The starting design was a 66-residue minibinder with three helices, set against a largely helical face of an HPt domain-containing protein from Sphingobacteriaceae.

Target sequence: MISTSLDSLNKKKHFNTDRMFRYLGQDIETAKEILNMVLIELEVSLKTFEDYIFTNNLNGIKSTAHKLIGTSSSVGLIELSNIARKFESEPEFDPILINIYFSKIKKEVNFVVQLINNFLRYPSFS

Starting binder sequence: MKKLRKLSKKQREKARFILSIFRDFFAPDFSGDAPKPPSEKKRRKFRAFLKFVKKDDDFEEFFKLL

Backbone model:
């Protein structure tokens, strides 16, 4: 019982469904539809980041991070939104820092994809 | 899960289009300590948009695949 409560709190740092429902309303069907589309966008975003990093396109990286902030925060992906905000806010290109932030984004995306897929299997308001 | 990997390029483009509209309606205001949720008017408008596209012939198949 206690571990379930701790797991719930840990998941809220990464995927806060209460926040998502405040944004979407109490509509599970709409939430499922949007989350399926978010999974597609997350996959596209990772590839887009790779392409822009390979071509040293800082404006492309920042634009991609900006879109990720809006999408992730709106569906309760709080930690991903925070990482993307830091990534967007870096004023200077530094290949080491860029790759560190991208690595953090990849890790968080992979983690929240698992949480989203679990929600899609077992949706609930809590 | 694996269903999303089976979507055609055109179906993935439909998903990205809907998300672009979603971001236009729900982009959070980061000026305060925490983002504020969108207004009820914006939520109603987005739900109406979804109802409209679900009845569109081009989008009907897309929503069946979700």
């Amino acid at each position: 019982m206690i571990s379930t409560s701790l797991d719930s709190l840990n998941k809220k740092k990464h995927f806060n469904t209460d926040r998502m429902f405040r944004y979407l309303g109490q509509d599970i069907e709409t939430a499922k539809e949007i989350l399926n589309m978010v999974l597609i966008e997350l996959e596209v975003s990772l590839k887009t980041f790779e392409d822009y990093i390979f071509t040293n396109n800082l404006n492309g990286i920042k634009s991609t991070a900006h879109k990720l902030i809006g999408t992730s925060s709106s569906v309760g992906l709080i930690e991903l939104s925070n990482i993307a905000r830091k990534f967007e806010s870096e004023p200077e290109f530094d290949p080491i820092l860029i790759n560190i932030y991208f690595s953090k984004i990849k890790k968080e995306v992979n983690f929240v994809v698992q949480l989203i897929n679990n929600f899609l299997r077992y949706p609930s308001f809590s | 899960m694996k269903k999303l990997r089976k979507l055609s390029k055109k179906q993935r483009e439909k998903a990205r289009f809907i998300l672009s509209i979603f971001r236009d309606f729900f982009a959070p205001d980061f000026s305060g300590d925490a983002p504020k949720p969108p207004s009820e008017k914006k939520r109603r408008k987005f739900r109406a948009f979804l109802k409209f596209v679900k009845k569109d012939d081009d989008f009907e198949e897309f929503f069946k695949l979700l």

All structures here were predicted by computer, and every outcome comes from scoring their interfaces rather than from measurement.

The binder's Ala15, Ile18 and Leu19 in helix 1, Phe62 and Phe63 in helix 3, and terminal Leu66 gathered around target Met37. Its Leu4, Leu7 and Arg12 covered target Ile40, while its Phe22 and Arg23 reached the target helix bearing Gly70, Thr71 and Ser74. From binder helix 2, Arg43 hydrogen-bonded to the backbone of target Arg22, and Lys54 formed a salt bridge with target Glu33. Each round mutated the binder's parent sequence, meaning the best design up to that point.

Round 1 changed Phe62 to Arg in helix 3, and the modelled interface deteriorated sharply. The phenylalanine had rested on target Met37, and the variant could not be placed reliably on the target. A charged group was probably a poor fit for the nonpolar cluster around that methionine.

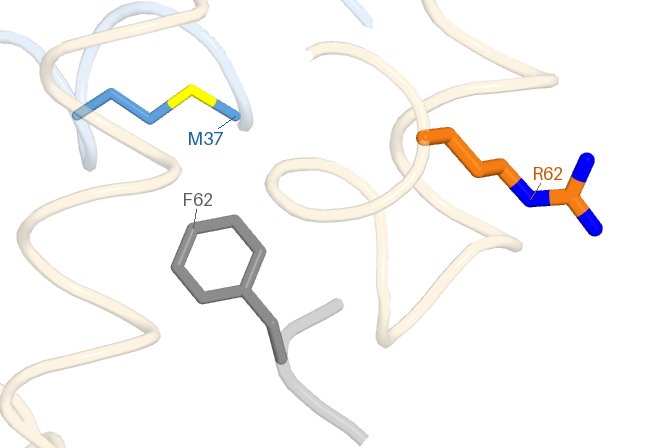
Phe62 to Arg, overlaid on the earlier pose beside target Met37, with the old side chain gray, the new one orange and the target blue. The close-ups each come from a single predicted structure, whose polar contacts are dashed; the discussion ignores those that don't recur across predictions.

Round 2 combined Met1 to Gln with Ala34 to Glu, both in loops, and predicted affinity increased. Met1 had only grazed target Asn117, and Gln1 made no lasting contact. Glu34 formed a salt bridge with target Arg22, where alanine had lacked a steady partner. Binder Arg47 also gained a hydrogen bond to the backbone of target Leu24. The new charge pair is a plausible explanation, although neither mutation was tested alone. Both entered the parent sequence.

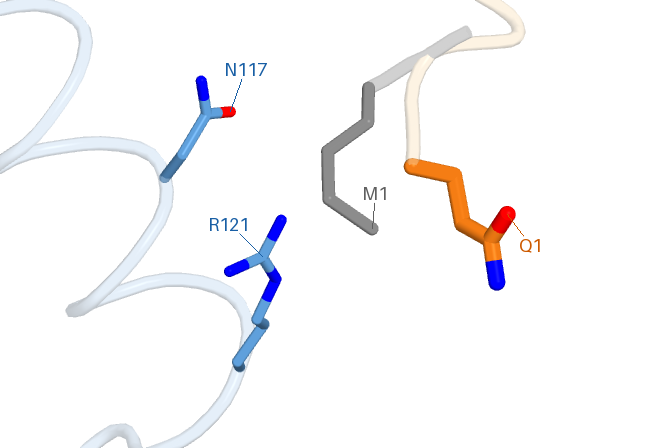
Met1 to Gln, with target Asn117 and Arg121.

Round 3 paired Glu34 to Ala with Lys54 to Arg, giving a large predicted loss. The old residues had formed salt bridges with target Arg22 and Glu33, respectively, and no dependable binding arrangement emerged for the variant. The starting design had docked with Ala34, which casts suspicion on Arg54. Arginine keeps lysine's charge but has a different reach and hydrogen-bonding geometry.

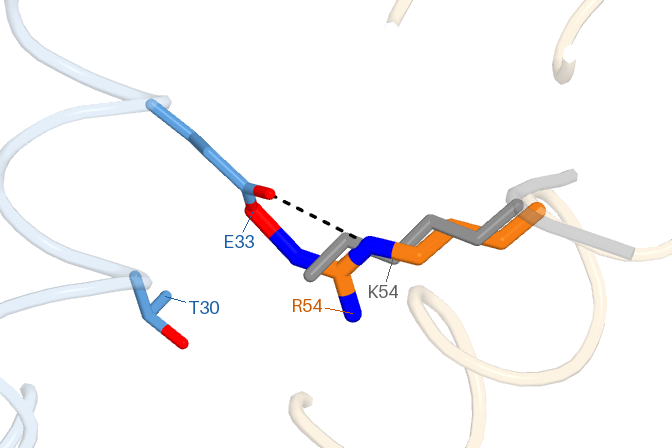
Lys54 to Arg, with target Thr30 and Glu33.

In round 4, Leu50 to Phe in helix 2 was inferior by the score. Leucine had just brushed target Thr30 and Glu33, whereas the ring packed against both and against target Met37. However, binder Arg23 lost its salt bridge to target Glu41, and binder Phe26 lost its backbone hydrogen bond to target Ser74. The added bulk may have shifted the binder, gaining local packing at the expense of polar contacts elsewhere.

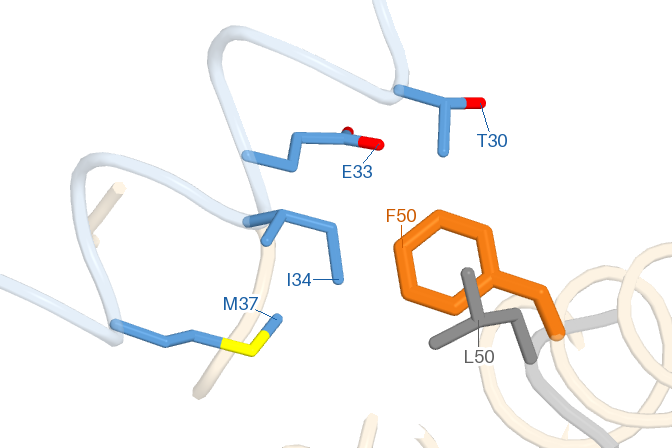
Leu50 to Phe, with target Thr30, Glu33, Ile34 and Met37.

Round 5 changed Phe30 to Ile in the loop after helix 1, leaving predicted affinity essentially unchanged. The ring had lain against target Ile69 and Arg85, while isoleucine only skimmed target His66. The contacts do not explain why losing that packing cost so little. The parent sequence kept Phe30.

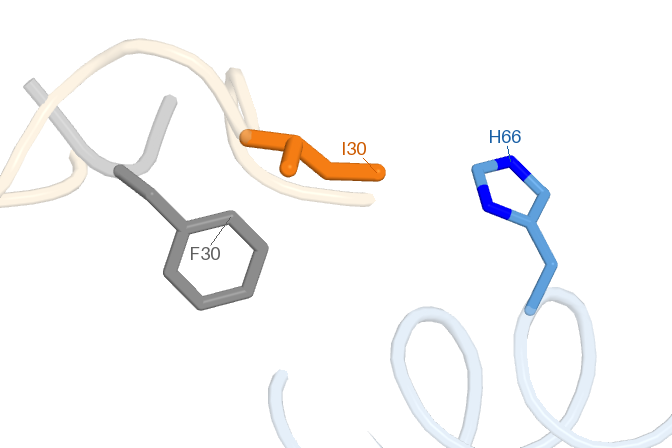
Phe30 to Ile near target His66, with the old binder overlaid on the new pose.

Round 6 introduced Leu4 to Gln and Arg12 to Gly, and predicted affinity was lower. Leu4, in the opening loop, had touched target Asn36, Leu39 and Ile40, but the polar glutamine held no steady contact. Arg12, in helix 1, had packed against target Ile40 and paired with target Glu43, whereas glycine scarcely reached the surface. Both mutations removed cover from a hydrophobic patch, and glycine also tends to destabilize helices, so either could have contributed.

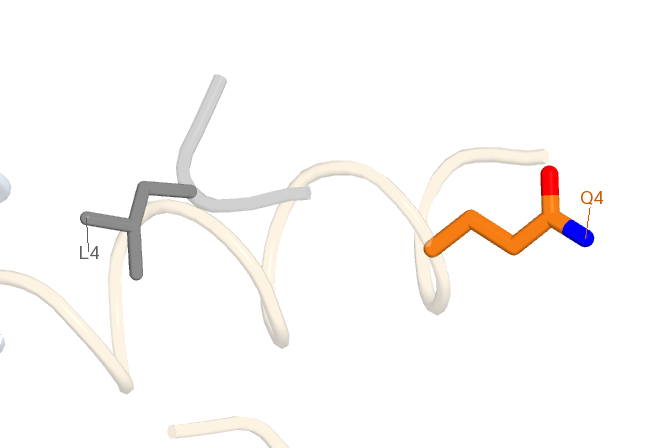
Leu4 to Gln, with the old binder overlaid on the new pose and no target residue near enough to draw.

Round 7 made two mutations in helix 2, Arg43 to Lys and Lys54 to Asn, and predicted affinity decreased steeply. The model no longer gave a trustworthy placement. Lysine may not reproduce arginine's hydrogen bond to the backbone of target Arg22, and the short, neutral asparagine cannot form a salt bridge with target Glu33. Their separate effects remained unknown.

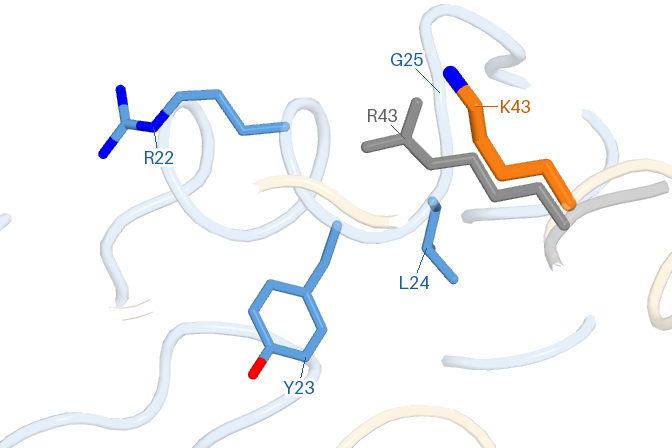
Arg43 to Lys, overlaid on the earlier pose beside target Arg22, Tyr23, Leu24 and Gly25.

In round 8, Phe46 to Trp with Lys54 to Gly proved far inferior by the score. In helix 2, Phe46 had leaned on target Ile34 while Lys54 paired with target Glu33, and the variant's position was too uncertain to assign contacts. Tryptophan might have crowded its site, while glycine removed the charge and could have loosened the helix.

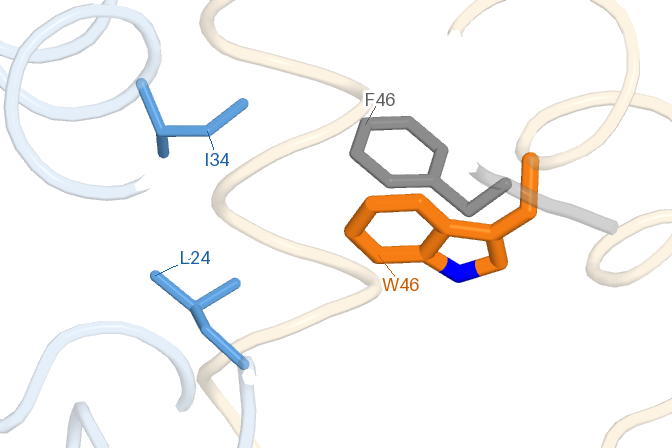
Phe46 to Trp, overlaid on the earlier pose beside target Leu24 and Ile34.

Round 9 changed Arg23 to Lys in helix 1, and the modelled interface deteriorated. Arginine had formed a salt bridge with target Glu41, packed along target Lys67, Gly70 and Thr71, and hydrogen-bonded to that threonine. Lysine kept only the Gly70 contact and the hydrogen bond. Positive charge alone seemed insufficient, perhaps because arginine's broad guanidinium group can engage partners on two target helices at once.

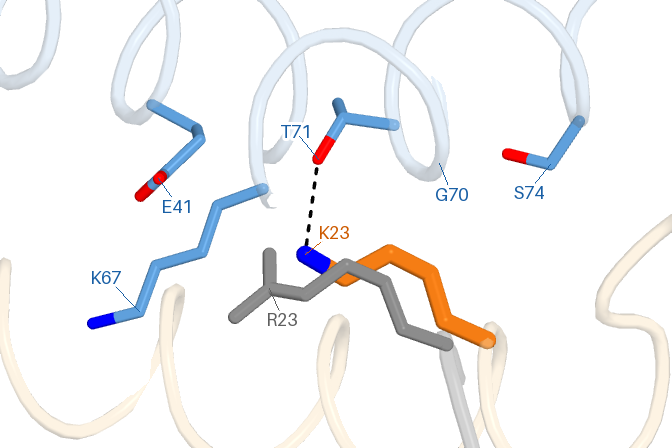
Arg23 to Lys, with target Glu41, Lys67, Gly70 and Thr71.

Round 10 brought together Arg23 to Glu and Leu50 to Arg, and predicted affinity was much lower. No convincing complex was obtained. Glutamate would put a negative charge near target Glu41, the former salt-bridge partner of Arg23. At position 50, a long, charged side chain replaced a leucine that had lightly touched target Thr30 and Glu33. Repulsion at position 23 is plausible, but Arg50 could also have interfered.

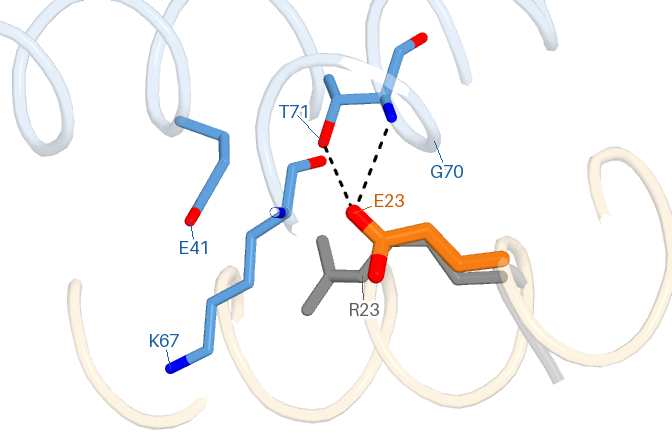
Arg23 to Glu, with target Glu41, Lys67, Gly70 and Thr71.

Round 11 tested Leu7 to Phe with Lys54 to Thr, and a large predicted loss followed. The binder could not be docked with any certainty. Leu7, in the opening loop, had sat against target Ile40, where a rigid ring might fit less well, and threonine could not preserve the salt bridge to target Glu33. Each pairing that replaced Lys54 had now fared very poorly, suggesting that this lysine mattered, though it was never mutated alone.

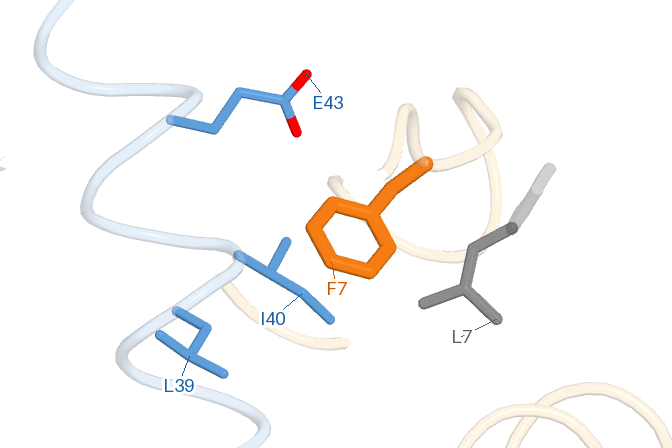
Leu7 to Phe, with target Leu39, Ile40 and Glu43.

With Pro35 to Glu and Phe62 to Thr in round 12, the modelled interface deteriorated severely. The loop proline had contacted target Arg19 and the helix 3 ring had covered target Met37, but the variant's binding mode was unresolved. As in round 1, losing Phe62 may have disrupted the nonpolar cluster. Removing proline could also have made the loop more flexible.

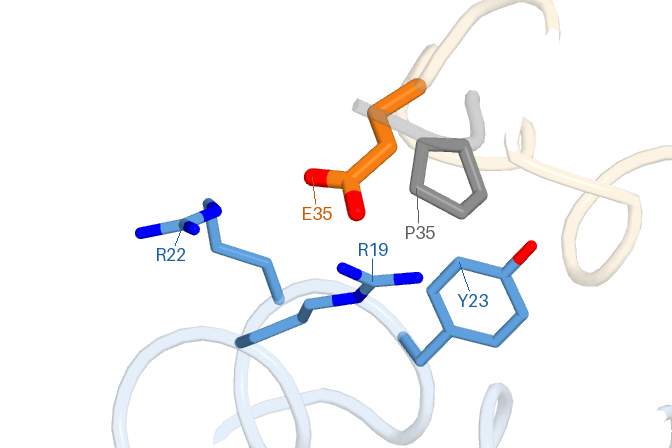
Pro35 to Glu, overlaid on the earlier pose beside target Arg19, Arg22 and Tyr23.

Round 13 changed Phe26 to Leu at the end of helix 1, for a predicted gain. Leucine gave up the ring's packing against target Tyr23 but retained the backbone hydrogen bond to target Ser74. Next to it, binder Ala27 gained contact with target Gly70 and its own backbone hydrogen bond to Ser74, while binder Pro28 met target Tyr23. The smaller side chain may have let the adjoining loop settle closer. Leu26 joined the parent sequence.

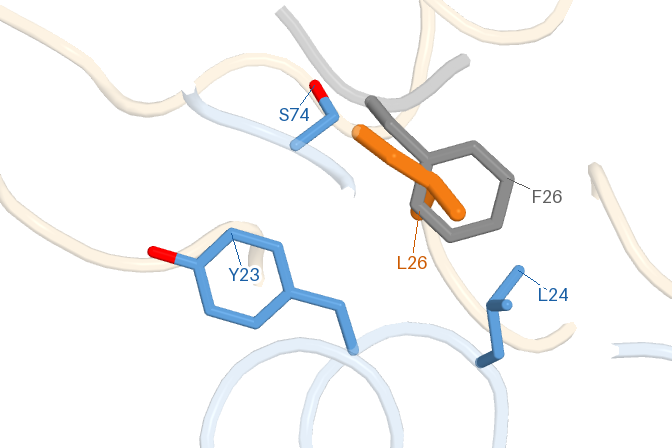
Phe26 to Leu, with target Tyr23, Leu24 and Ser74.

Round 14 combined Phe22 to Met with Asp33 to Gly, and the modelled interface improved greatly. In helix 1, Phe22 had contacted target Leu24, Ile34, Ser74 and Val75; methionine kept the last two and added target Thr71. In the loop, Asp33 had lacked a steady partner, and Gly33 only grazed target Arg85. Binder Leu26 now packed against target Tyr23 but lost its hydrogen bond to target Ser74, and binder Arg16 lost its salt bridge to target Glu41. A flexible methionine may have fitted the surface better, or glycine may have eased the loop's conformation. The two effects were not separated, and both mutations were carried forward.

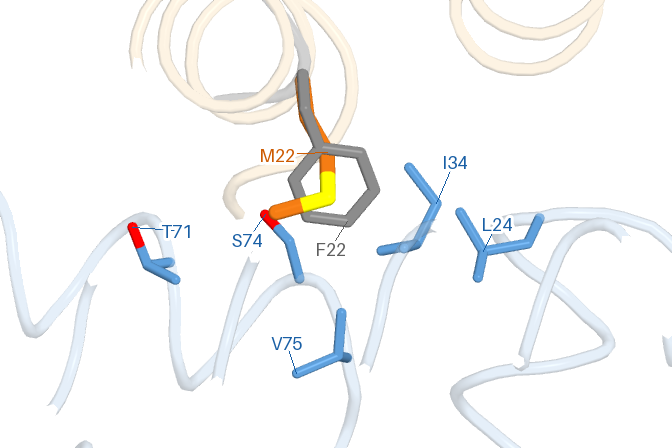
Phe22 to Met, with target Leu24, Ile34, Thr71, Ser74 and Val75.

In round 15, Arg23 to His decreased predicted affinity. Histidine touched only target Gly70, giving up the salt bridge to target Glu41 and the hydrogen bond to target Thr71. Arginine's close approach to the like-charged target Lys67 disappeared, and binder Arg16 regained its bridge to target Glu41, but these apparently did not compensate. Histidine, shorter and mostly neutral, probably could not span the site.

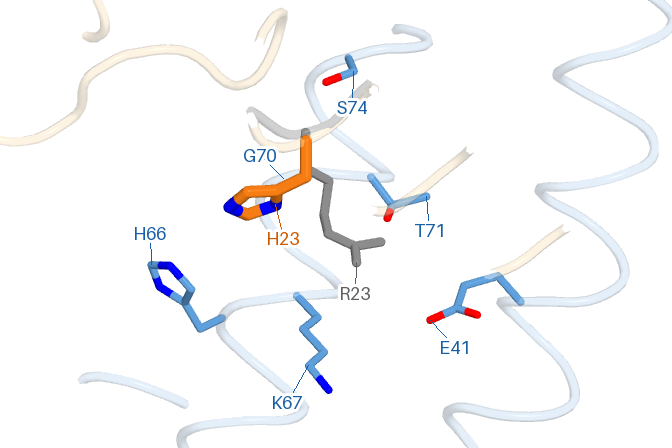
Arg23 to His, with target Glu41, Lys67, Gly70 and Thr71.

Round 16 paired Ala27 to Leu with Leu66 to Ala, and the variant was markedly inferior by the score. Ala27 had nestled against target Gly70 with a backbone hydrogen bond to target Ser74, whereas leucine made only glancing contacts with these and target His66 and Ile69. At the binder's end, Ala66 still met target Glu33 but no longer reached target Met37. Too much bulk in the loop, too little at the terminus, or both could account for the result.

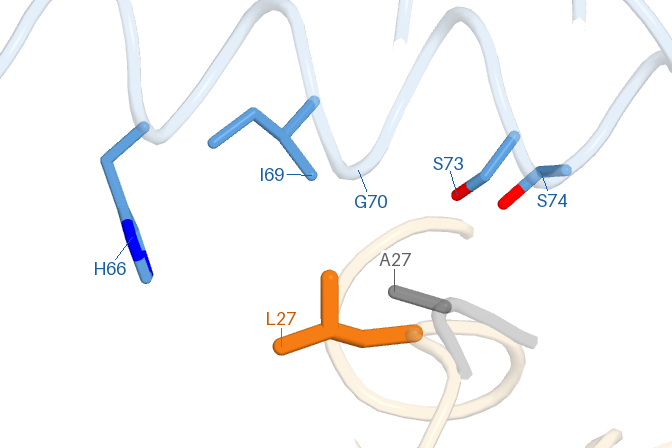
Ala27 to Leu, with target His66, Ile69, Gly70, Ser73 and Ser74.

The best design overall came from round 14 and carried Met1 to Gln, Phe22 to Met, Phe26 to Leu, Asp33 to Gly and Ala34 to Glu. It was far superior to the start by the score, and its interface was predicted with confidence.

Final binder sequence: QKKLRKLSKKQREKARFILSIMRDFLAPDFSGGEPKPPSEKKRRKFRAFLKFVKKDDDFEEFFKLL

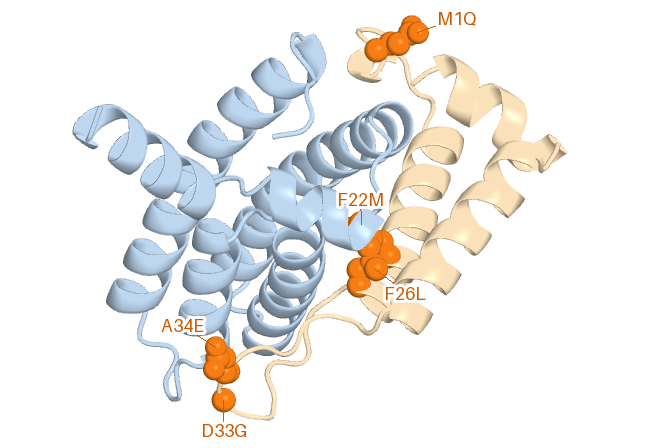
The final complex, with the target pale blue, the binder pale orange and side chains that differ from the start as orange spheres.

For this target, the predictions favored nonpolar cover over two patches: target Met37, enclosed by binder Ala15, Ile18, Leu19, Phe62, Phe63 and Leu66, and target Ile40, covered by binder Leu4, Leu7 and the long side chain of Arg12. Among the polar contacts, they preferred arginine at binder position 23, linking target Glu41 and Thr71. Paired mutations also pointed to keeping binder Lys54 opposite target Glu33 and, more tentatively, binder Arg43 against the backbone of target Arg22.

Along the target helix from Gly70 to Val75, the models favored leucine over phenylalanine at binder position 26 and, on paired evidence, a flexible Met22 and a small Ala27. Binder Gly33 and Glu34 accompanied predicted gains, although neither held a steady contact in the final interface, and position 30 tolerated isoleucine. The predictions argued against a positive charge at binder position 62, a phenylalanine at position 50, stripping cover from the hydrophobic patches, and treating lysine and arginine as interchangeable.